User: The target is the GrdX protein from Clostridia: MKTGEYTVITNNPYFLKEPVKGEIRYMNFPPMKILTEARDLIHKGYILITHPLVGGIKPNQTPYRTVILSAGPGPVDIDSVRVIGDSILIMEKFLKVKPIPPMADDIKKDLAFMDYTLIKEALESR

The starting design is a 63-residue minibinder: MDEKEEKVVKEFLKRYKRVAKELKKLGYIVLSPAAAEKLARAIIRGEIPKSELEELEKEAEEQ

The predicted pose of the binder on its target:
């Protein structure tokens, strides 16, 4: 019953080629929109499994963003609401400093893999 | 001591070095490899402590 209850919201197309545990919701949106989509689900009672912004690279230095939520809907988790709200504000701070740069395809492939491999391991360790 | 986590982190950091080099050429200030590793492990472990978000915010302010 609990296996397959994760929802992965992502703009990273690597998840379409290499399946992971959970429901994959791929959206070809900028990273900020991925965060606001996750926020909408959190307000419906989904709970953050991974930090929406922490991933080993500054958020304005990659075009990819992936958020894992646990099963909802349900009672709103106050901690998830606060974390996603803070993450959106911090993402805004980074984007004000410098926009996400255009990058060569080989660098974007590295960034996609870097995001994917961390999320895959996070899911597999649960 | 998780062998899978160590393999993932090693592969992440190998690519991070290439990516960070390109970002520096574009004028971006990147995380140190140690900071990048710490944040990568937090994701793998499913950690959502407020301190990791505060650390990331501090990095933004120290540019």
């Amino acid at each position: 019953m609990k296996t397959g209850e994760y929802t992965v919201i992502t703009n990273n197309p690597y998840f379409l080629k290499e399946p992971v545990k959970g429901e994959i919701r791929y959206m070809n949106f900028p990273p900020m929109k991925i965060l606001t989509e996750a926020r909408d689900l959190i307000h419906k009672g989904y709970i953050l499994i991974t930090h929406p912004l922490v991933g080993g690279i500054k958020p304005n230095q990659t075009p990819y963003r992936t958020v894992i939520l646990s099963a909802g809907p349900g009672p709103v988790d106050i901690d998830s609401v606060r974390v996603i709200g803070d993450s959106i504000l911090i993402m805004e701070k980074f984007l004000k400093v410098k926009p996400i740069p255009p990058m060569a395809d080989d660098i974007k492939k590295d960034l996609a893999f870097m995001d994917y491999t961390l999320i895959k391991e996070a899911l597999e360790s649960r | 001591m998780d062998e899978k986590e160590e393999k993932v982190v090693k592969e992440f950091l190998k690519r991070y070095k290439r990516v960070a080099k390109e970002l520096k050429k574009l004028g971006y200030i990147v995380l140190s490899p140690a900071a990048a590793e710490k944040l990568a492990r937090a994701i793998i472990r499913g950690e959502i402590p407020k301190s990791e978000l505060e650390e990331l915010e501090k990095e933004a302010e120290e540019q």

Where does it sit?

Expert: The binder's first helix follows the target helix carrying Asp110, Met114, Leu118 and Glu121. Its middle meets the target loop from Leu48 to Gln61, and its third helix reaches target Ile90 and Phe94. All structures and outcomes here are computed, with none measured by experiment.

User: What do Val8Tyr and Phe12Leu do to the binder?

Expert: Predicted binding is weaker, so the start remains the parent. Tyr8 keeps valine's contacts with target Thr117 and Glu121. Leu12 still meets target Met114 and Leu118 but trades Gly56 for Thr117. The ring may fill this space better, though either mutation could be responsible.

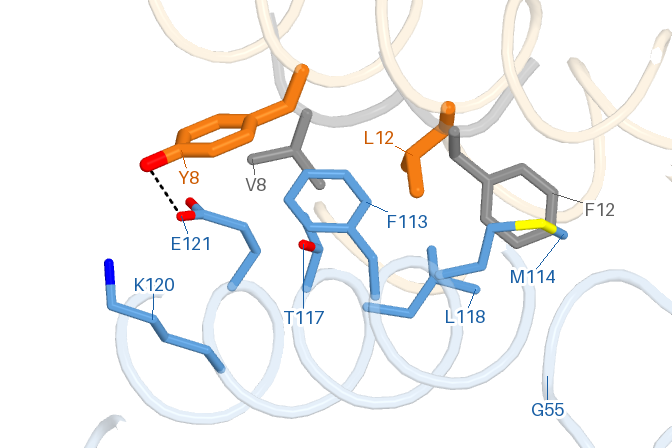
Phe12Leu and Val8Tyr near target Met114, Thr117, Leu118 and Glu121, with old side chains gray, new ones orange and target residues blue. In every panel, a dashed line is a polar contact in that particular model; the description keeps to bonds found in a majority of the models.

User: And Phe12Ile with Leu56Arg?

Expert: This variant scores about level with the parent, which stays. Ile12 also trades target Gly56 for Thr117, so losing the ring is not always costly overall. Arg56 leaves target Phe94 but hydrogen-bonds to the backbone of target Leu53, possibly compensating.

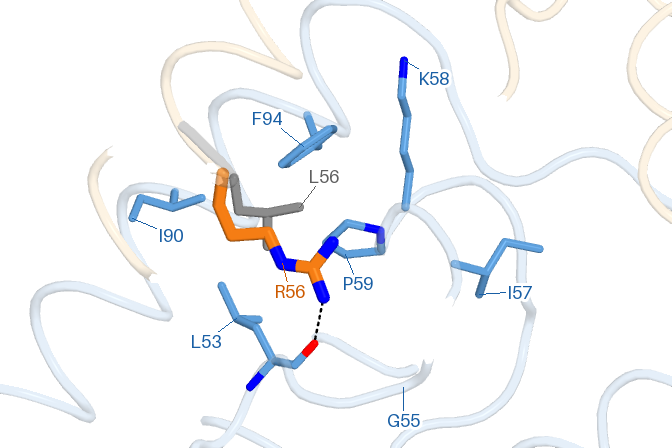
Leu56Arg near target Leu53 and Phe94.

User: What about Arg15Ile and Lys50Trp?

Expert: Predicted binding is essentially unchanged, and neither is kept. Ile15 still lies against target Asp110, Phe113 and Met114 but cannot form the Asp110 salt bridge. Trp50 replaces a like-charge approach to target Arg82 with packing against Arg82 and Val83. Gain and loss may cancel.

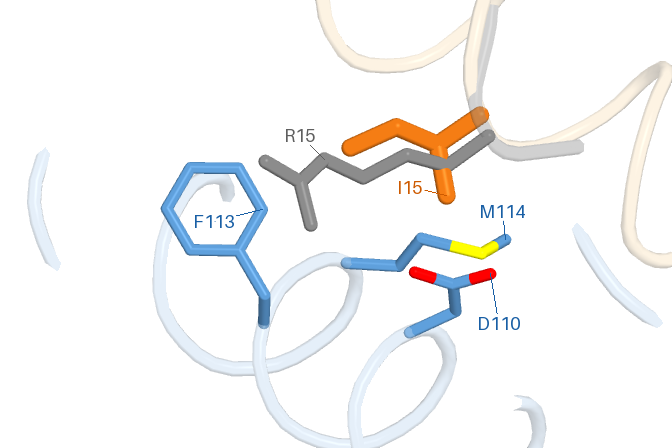
Arg15Ile beside target Asp110, Phe113 and Met114.

User: How do Ile44Ala and Leu53Ile fare?

Expert: They are computed to be roughly neutral, so the parent stands. The small Ala44 loses target Leu118 and only grazes Glu121. Binder Ile53 keeps target His51 and exchanges Asp86 and Ile90 for target Leu53. The binder also shifts position, blurring each mutation's effect.

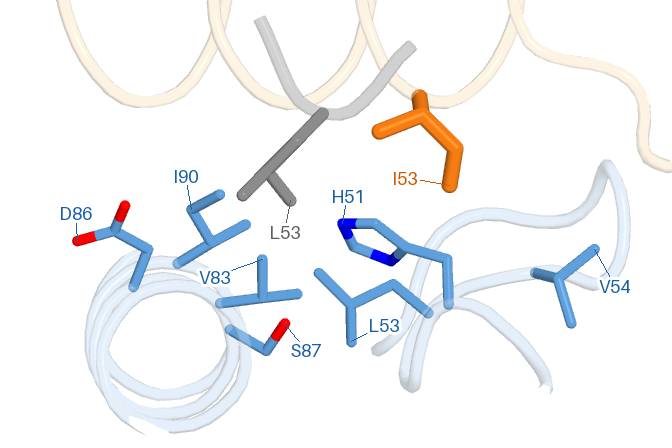
Binder Leu53Ile among target His51, Leu53, Asp86 and Ile90.

User: Leu31Pro with Ile43Gln?

Expert: The pair scores much like the parent and is set aside. Pro31 retains target Lys58 but loses Ile57. Gln43 loses target Thr50 while staying against Val54, Gly55 and Leu118, suggesting that a polar side chain can supply some of this packing.

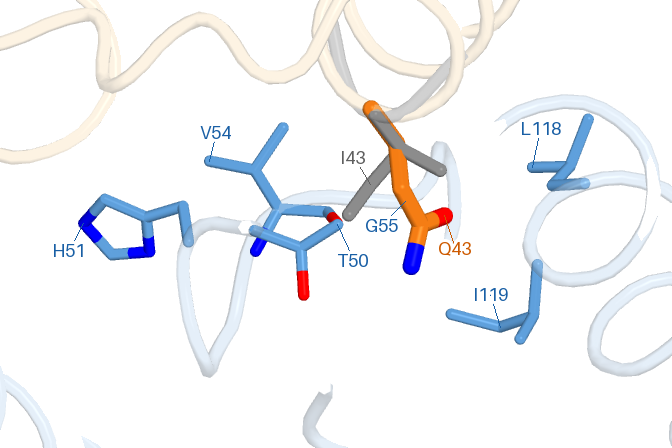
Ile43Gln near target Thr50, Val54, Gly55 and Leu118.

User: What happens with Asp2Leu and Arg15Ser?

Expert: Predicted binding holds steady, and the parent stays. Leu2 removes a negative charge near target Glu121 but finds no lasting partner. Ser15 hydrogen-bonds to target Asp110 in place of the salt bridge and loses Phe113. Again, that bridge looks replaceable.

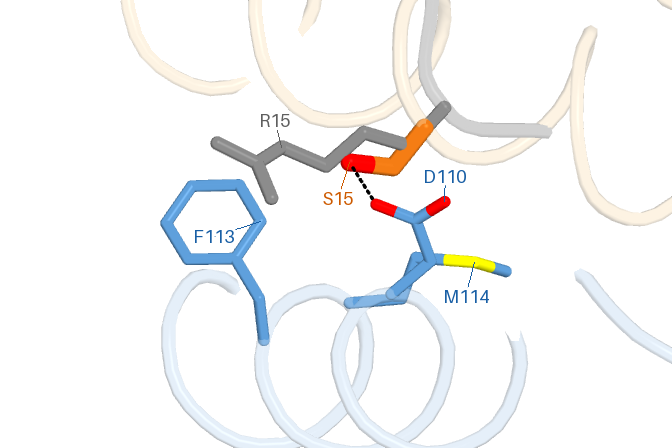
Arg15Ser beside target Asp110, Phe113 and Met114.

User: And Arg18Glu with Lys50Met?

Expert: The computed effect is about neutral, so neither carries forward. Glu18 gives up a salt bridge to target Asp110 and merely brushes Ile107. Met50 hardly reaches target Val83 and Asp86, but removing the positive charge near Arg82 may offset the loss.

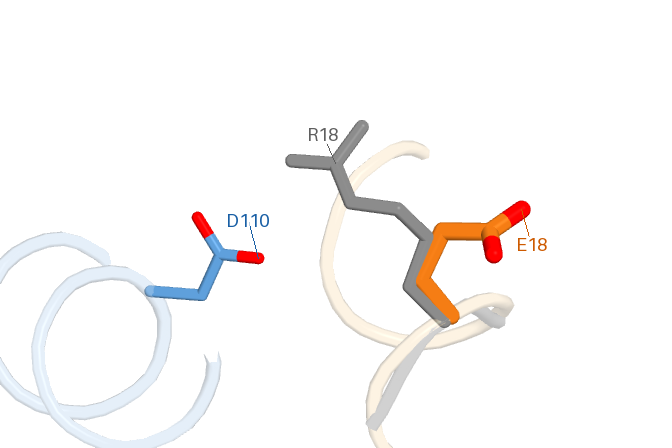
Arg18Glu near target Asp110.

User: What do Leu39Gln and Glu59Asp give?

Expert: This variant is predicted to bind more tightly and becomes the parent. Gln39 keeps leucine's contact with target Val54 and adds a hydrogen bond to the Gly56 backbone, which glycine leaves accessible. Where Glu59 scarcely reaches target Lys58, Asp59 forms a salt bridge with it and touches Phe94. Either or both could explain the gain.

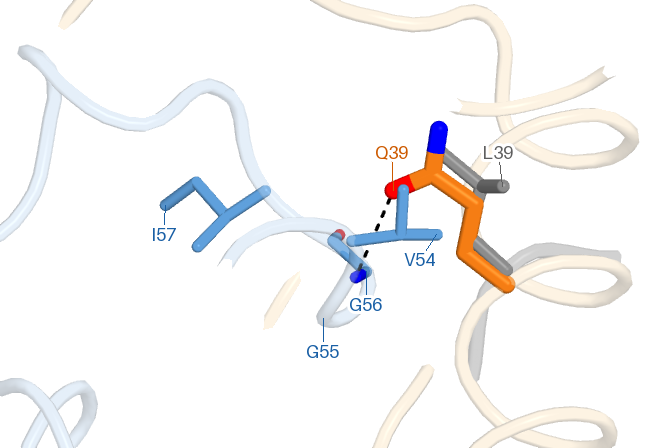
Leu39Gln beside target Val54, Gly55 and Gly56.

User: How about Ile29Val and Ile43Leu?

Expert: They score about even with the new parent and are not kept. Binder position 29 hydrogen-bonds to target Lys58 and Gln61 through its backbone, which valine does too. Leu43 trades target Val54 for Ile119, one hydrophobic contact for another.

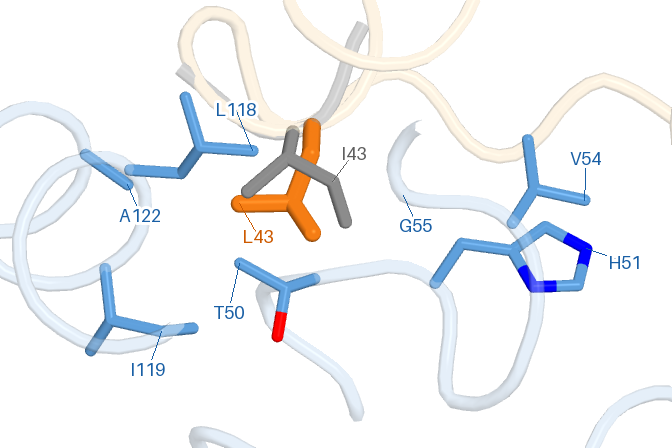
Ile43Leu among target Thr50, Val54, Leu118 and Ile119.

User: Phe12Glu with Ala60His?

Expert: The combination is computed to be unfavorable and is dropped. Glu12 loses target Gly56 and puts a charge against hydrophobic Met114 and Leu118, a plausible cost. His60 also trades target Lys93 for Val97 while keeping Phe94, so the cause is not isolated.

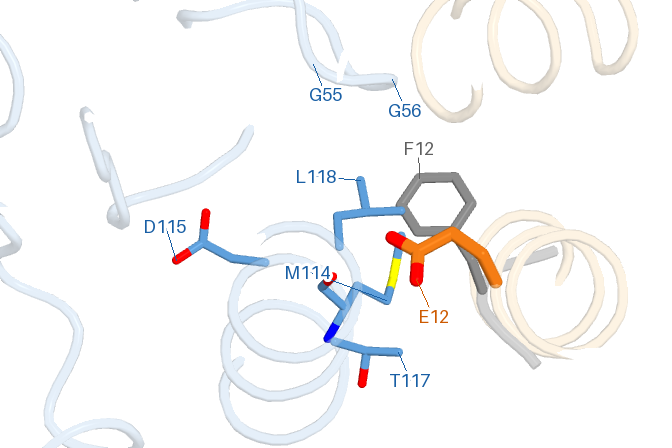
Phe12Glu near target Gly56, Met114 and Leu118.

User: What about Lys4Arg and Ile48Phe?

Expert: Predicted binding is stronger, and both join the parent. Arg4 keeps lysine's salt bridge to target Glu124 and adds one to Glu121. Binder Phe48 retains target Leu48, Thr50, His51 and Val83 and also reaches Ile49. Arginine's broad charged group may span the acids better, while the ring may cover the loop more fully.

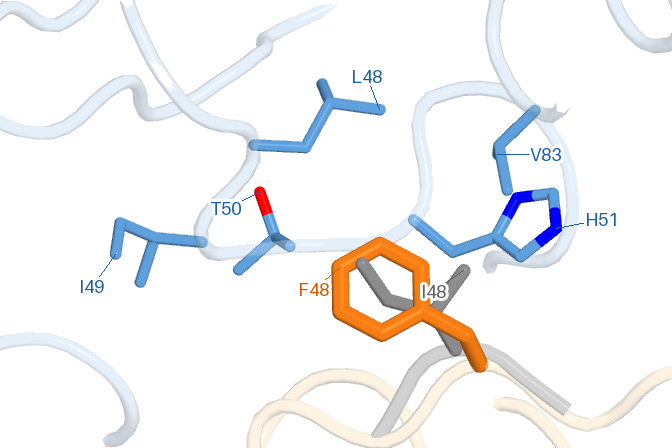
Binder Ile48Phe against target Leu48, Ile49, Thr50, His51 and Val83.

User: And Phe48Ile with Asp59Glu?

Expert: This variant scores below the parent, which is retained. Binder Ile48 loses target Ile49. Glu59 touches target Lys58 but lacks the salt bridge and the Phe94 contact. With binder Arg4 and Gln39 still present, this suggests that Phe48, Asp59 or both matter.

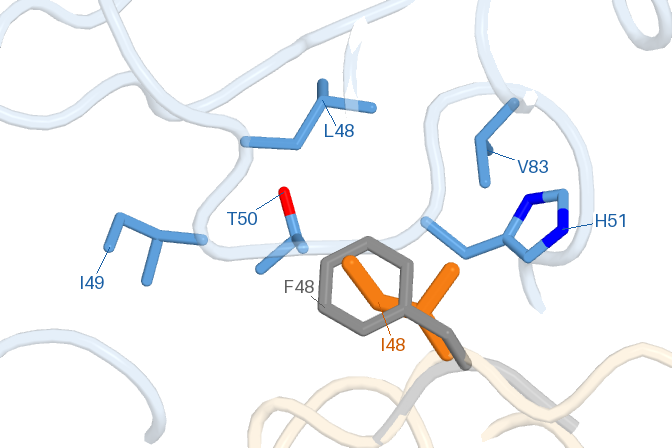
Binder Phe48Ile near target Ile49, His51 and Val83.

User: What comes of Arg18Tyr and Leu26Phe?

Expert: Predicted binding is much the same, and neither is adopted. Tyr18 replaces the salt bridge to target Asp110 with a hydrogen bond to Asp106 and contact with Ile107. Phe26 loses target Pro101, while its backbone hydrogen-bonds to Lys98. These look like even exchanges.

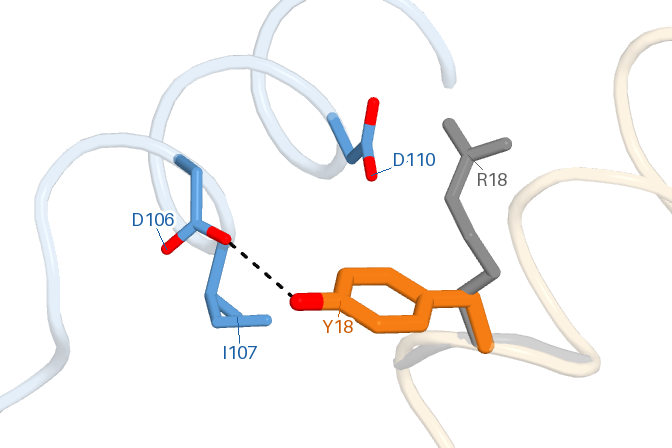
Arg18Tyr near target Asp106, Ile107 and Asp110.

User: Arg4Lys with Ile43Phe?

Expert: The variant scores on a par with the parent, so nothing changes. Lys4 loses the bridge to target Glu121 but keeps Glu124, and Phe43 swaps target His51 and Val54 for Ile119. Unless that swap compensates, arginine's extra bridge probably adds little.

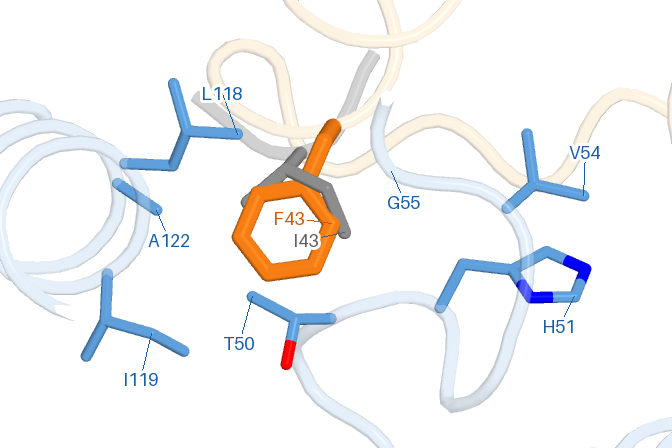
Ile43Phe among target His51, Val54, Leu118 and Ile119.

User: How do Ala40Ile and Ile43Tyr do?

Expert: Together they are computed to be about neutral, and the parent stays. Ile40 rests against target Leu118 just as alanine does, and Tyr43 exchanges target Val54 for Ile119. Extra bulk seems to fit here without helping.

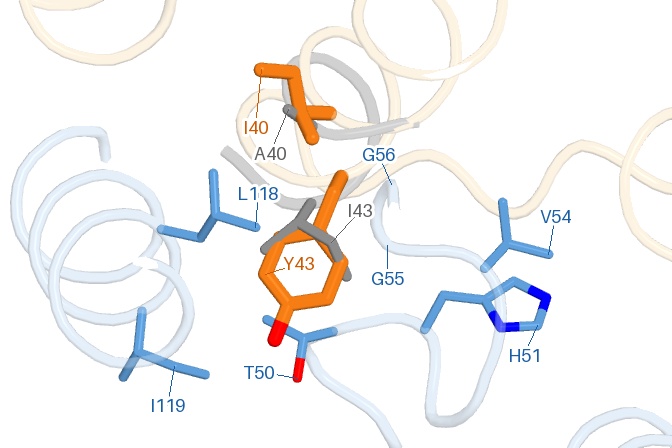
Ile43Tyr and Ala40Ile near target Val54, Leu118 and Ile119.

User: And Gln39His with Phe48Tyr?

Expert: This variant is predicted to bind more weakly and is dropped. In the parent, Gln39 hydrogen-bonds to the backbones of target Gly55 and Gly56; His39 keeps only the Gly56 bond. Binder Tyr48 keeps the ring's contacts and adds hydrogen bonds to the backbones of target Leu48 and Ile49. The contacts alone do not settle the cause: the lost bond may matter, or the hydroxyl may not repay the cost of shedding water.

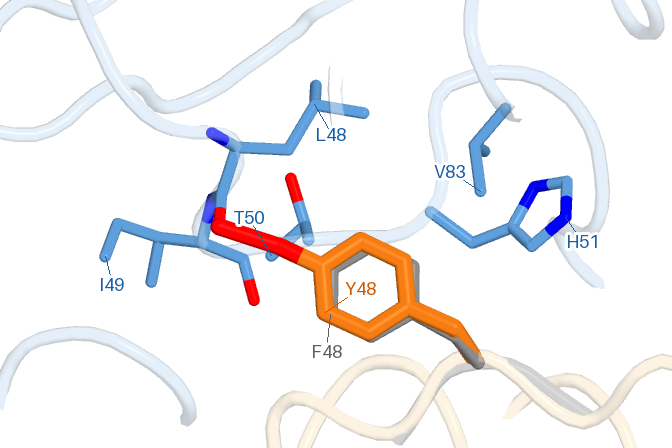
Binder Phe48Tyr beside target Leu48, Ile49 and His51.

User: Which design is best overall?

Expert: The one carrying Lys4Arg, Leu39Gln, Ile48Phe and Glu59Asp scores far above the start, with a confidently predicted interface: MDEREEKVVKEFLKRYKRVAKELKKLGYIVLSPAAAEKQARAIIRGEFPKSELEELEKDAEEQ

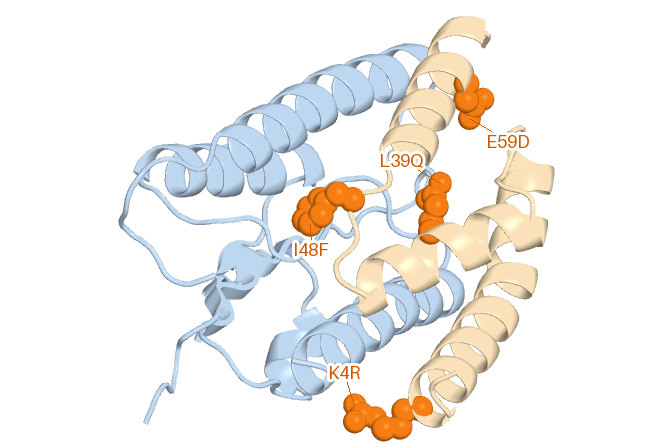
The final complex, with the target pale blue, the binder pale orange and side chains that differ from the start as orange spheres.

User: What does this target want from a binder?

Expert: The predictions favor a close match to the target's Leu48 to Gln61 loop. On the binder, that means glutamine at 39 for the glycine backbones, phenylalanine at 48 to cover the loop's start, and aspartate at 59 to pair with target Lys58. These mutations come with partners, so their individual shares are uncertain.

Along the target helix, they favor a hydrophobic residue at binder position 12, such as phenylalanine, against target Met114 and Leu118. Arginine or lysine at binder position 4 pairs with target Glu124. Binder positions 15, 18 and 43 appear tolerant, and extra bulk at 40 and 43 brings no predicted gain.

The combinations to avoid are Val8Tyr with Phe12Leu, Phe12Glu with Ala60His, Phe48Ile with Asp59Glu, and Gln39His with Phe48Tyr. More broadly, the predictions argue for keeping charge off the hydrophobic patch at binder position 12, and against assuming that an added hydrogen bond will help.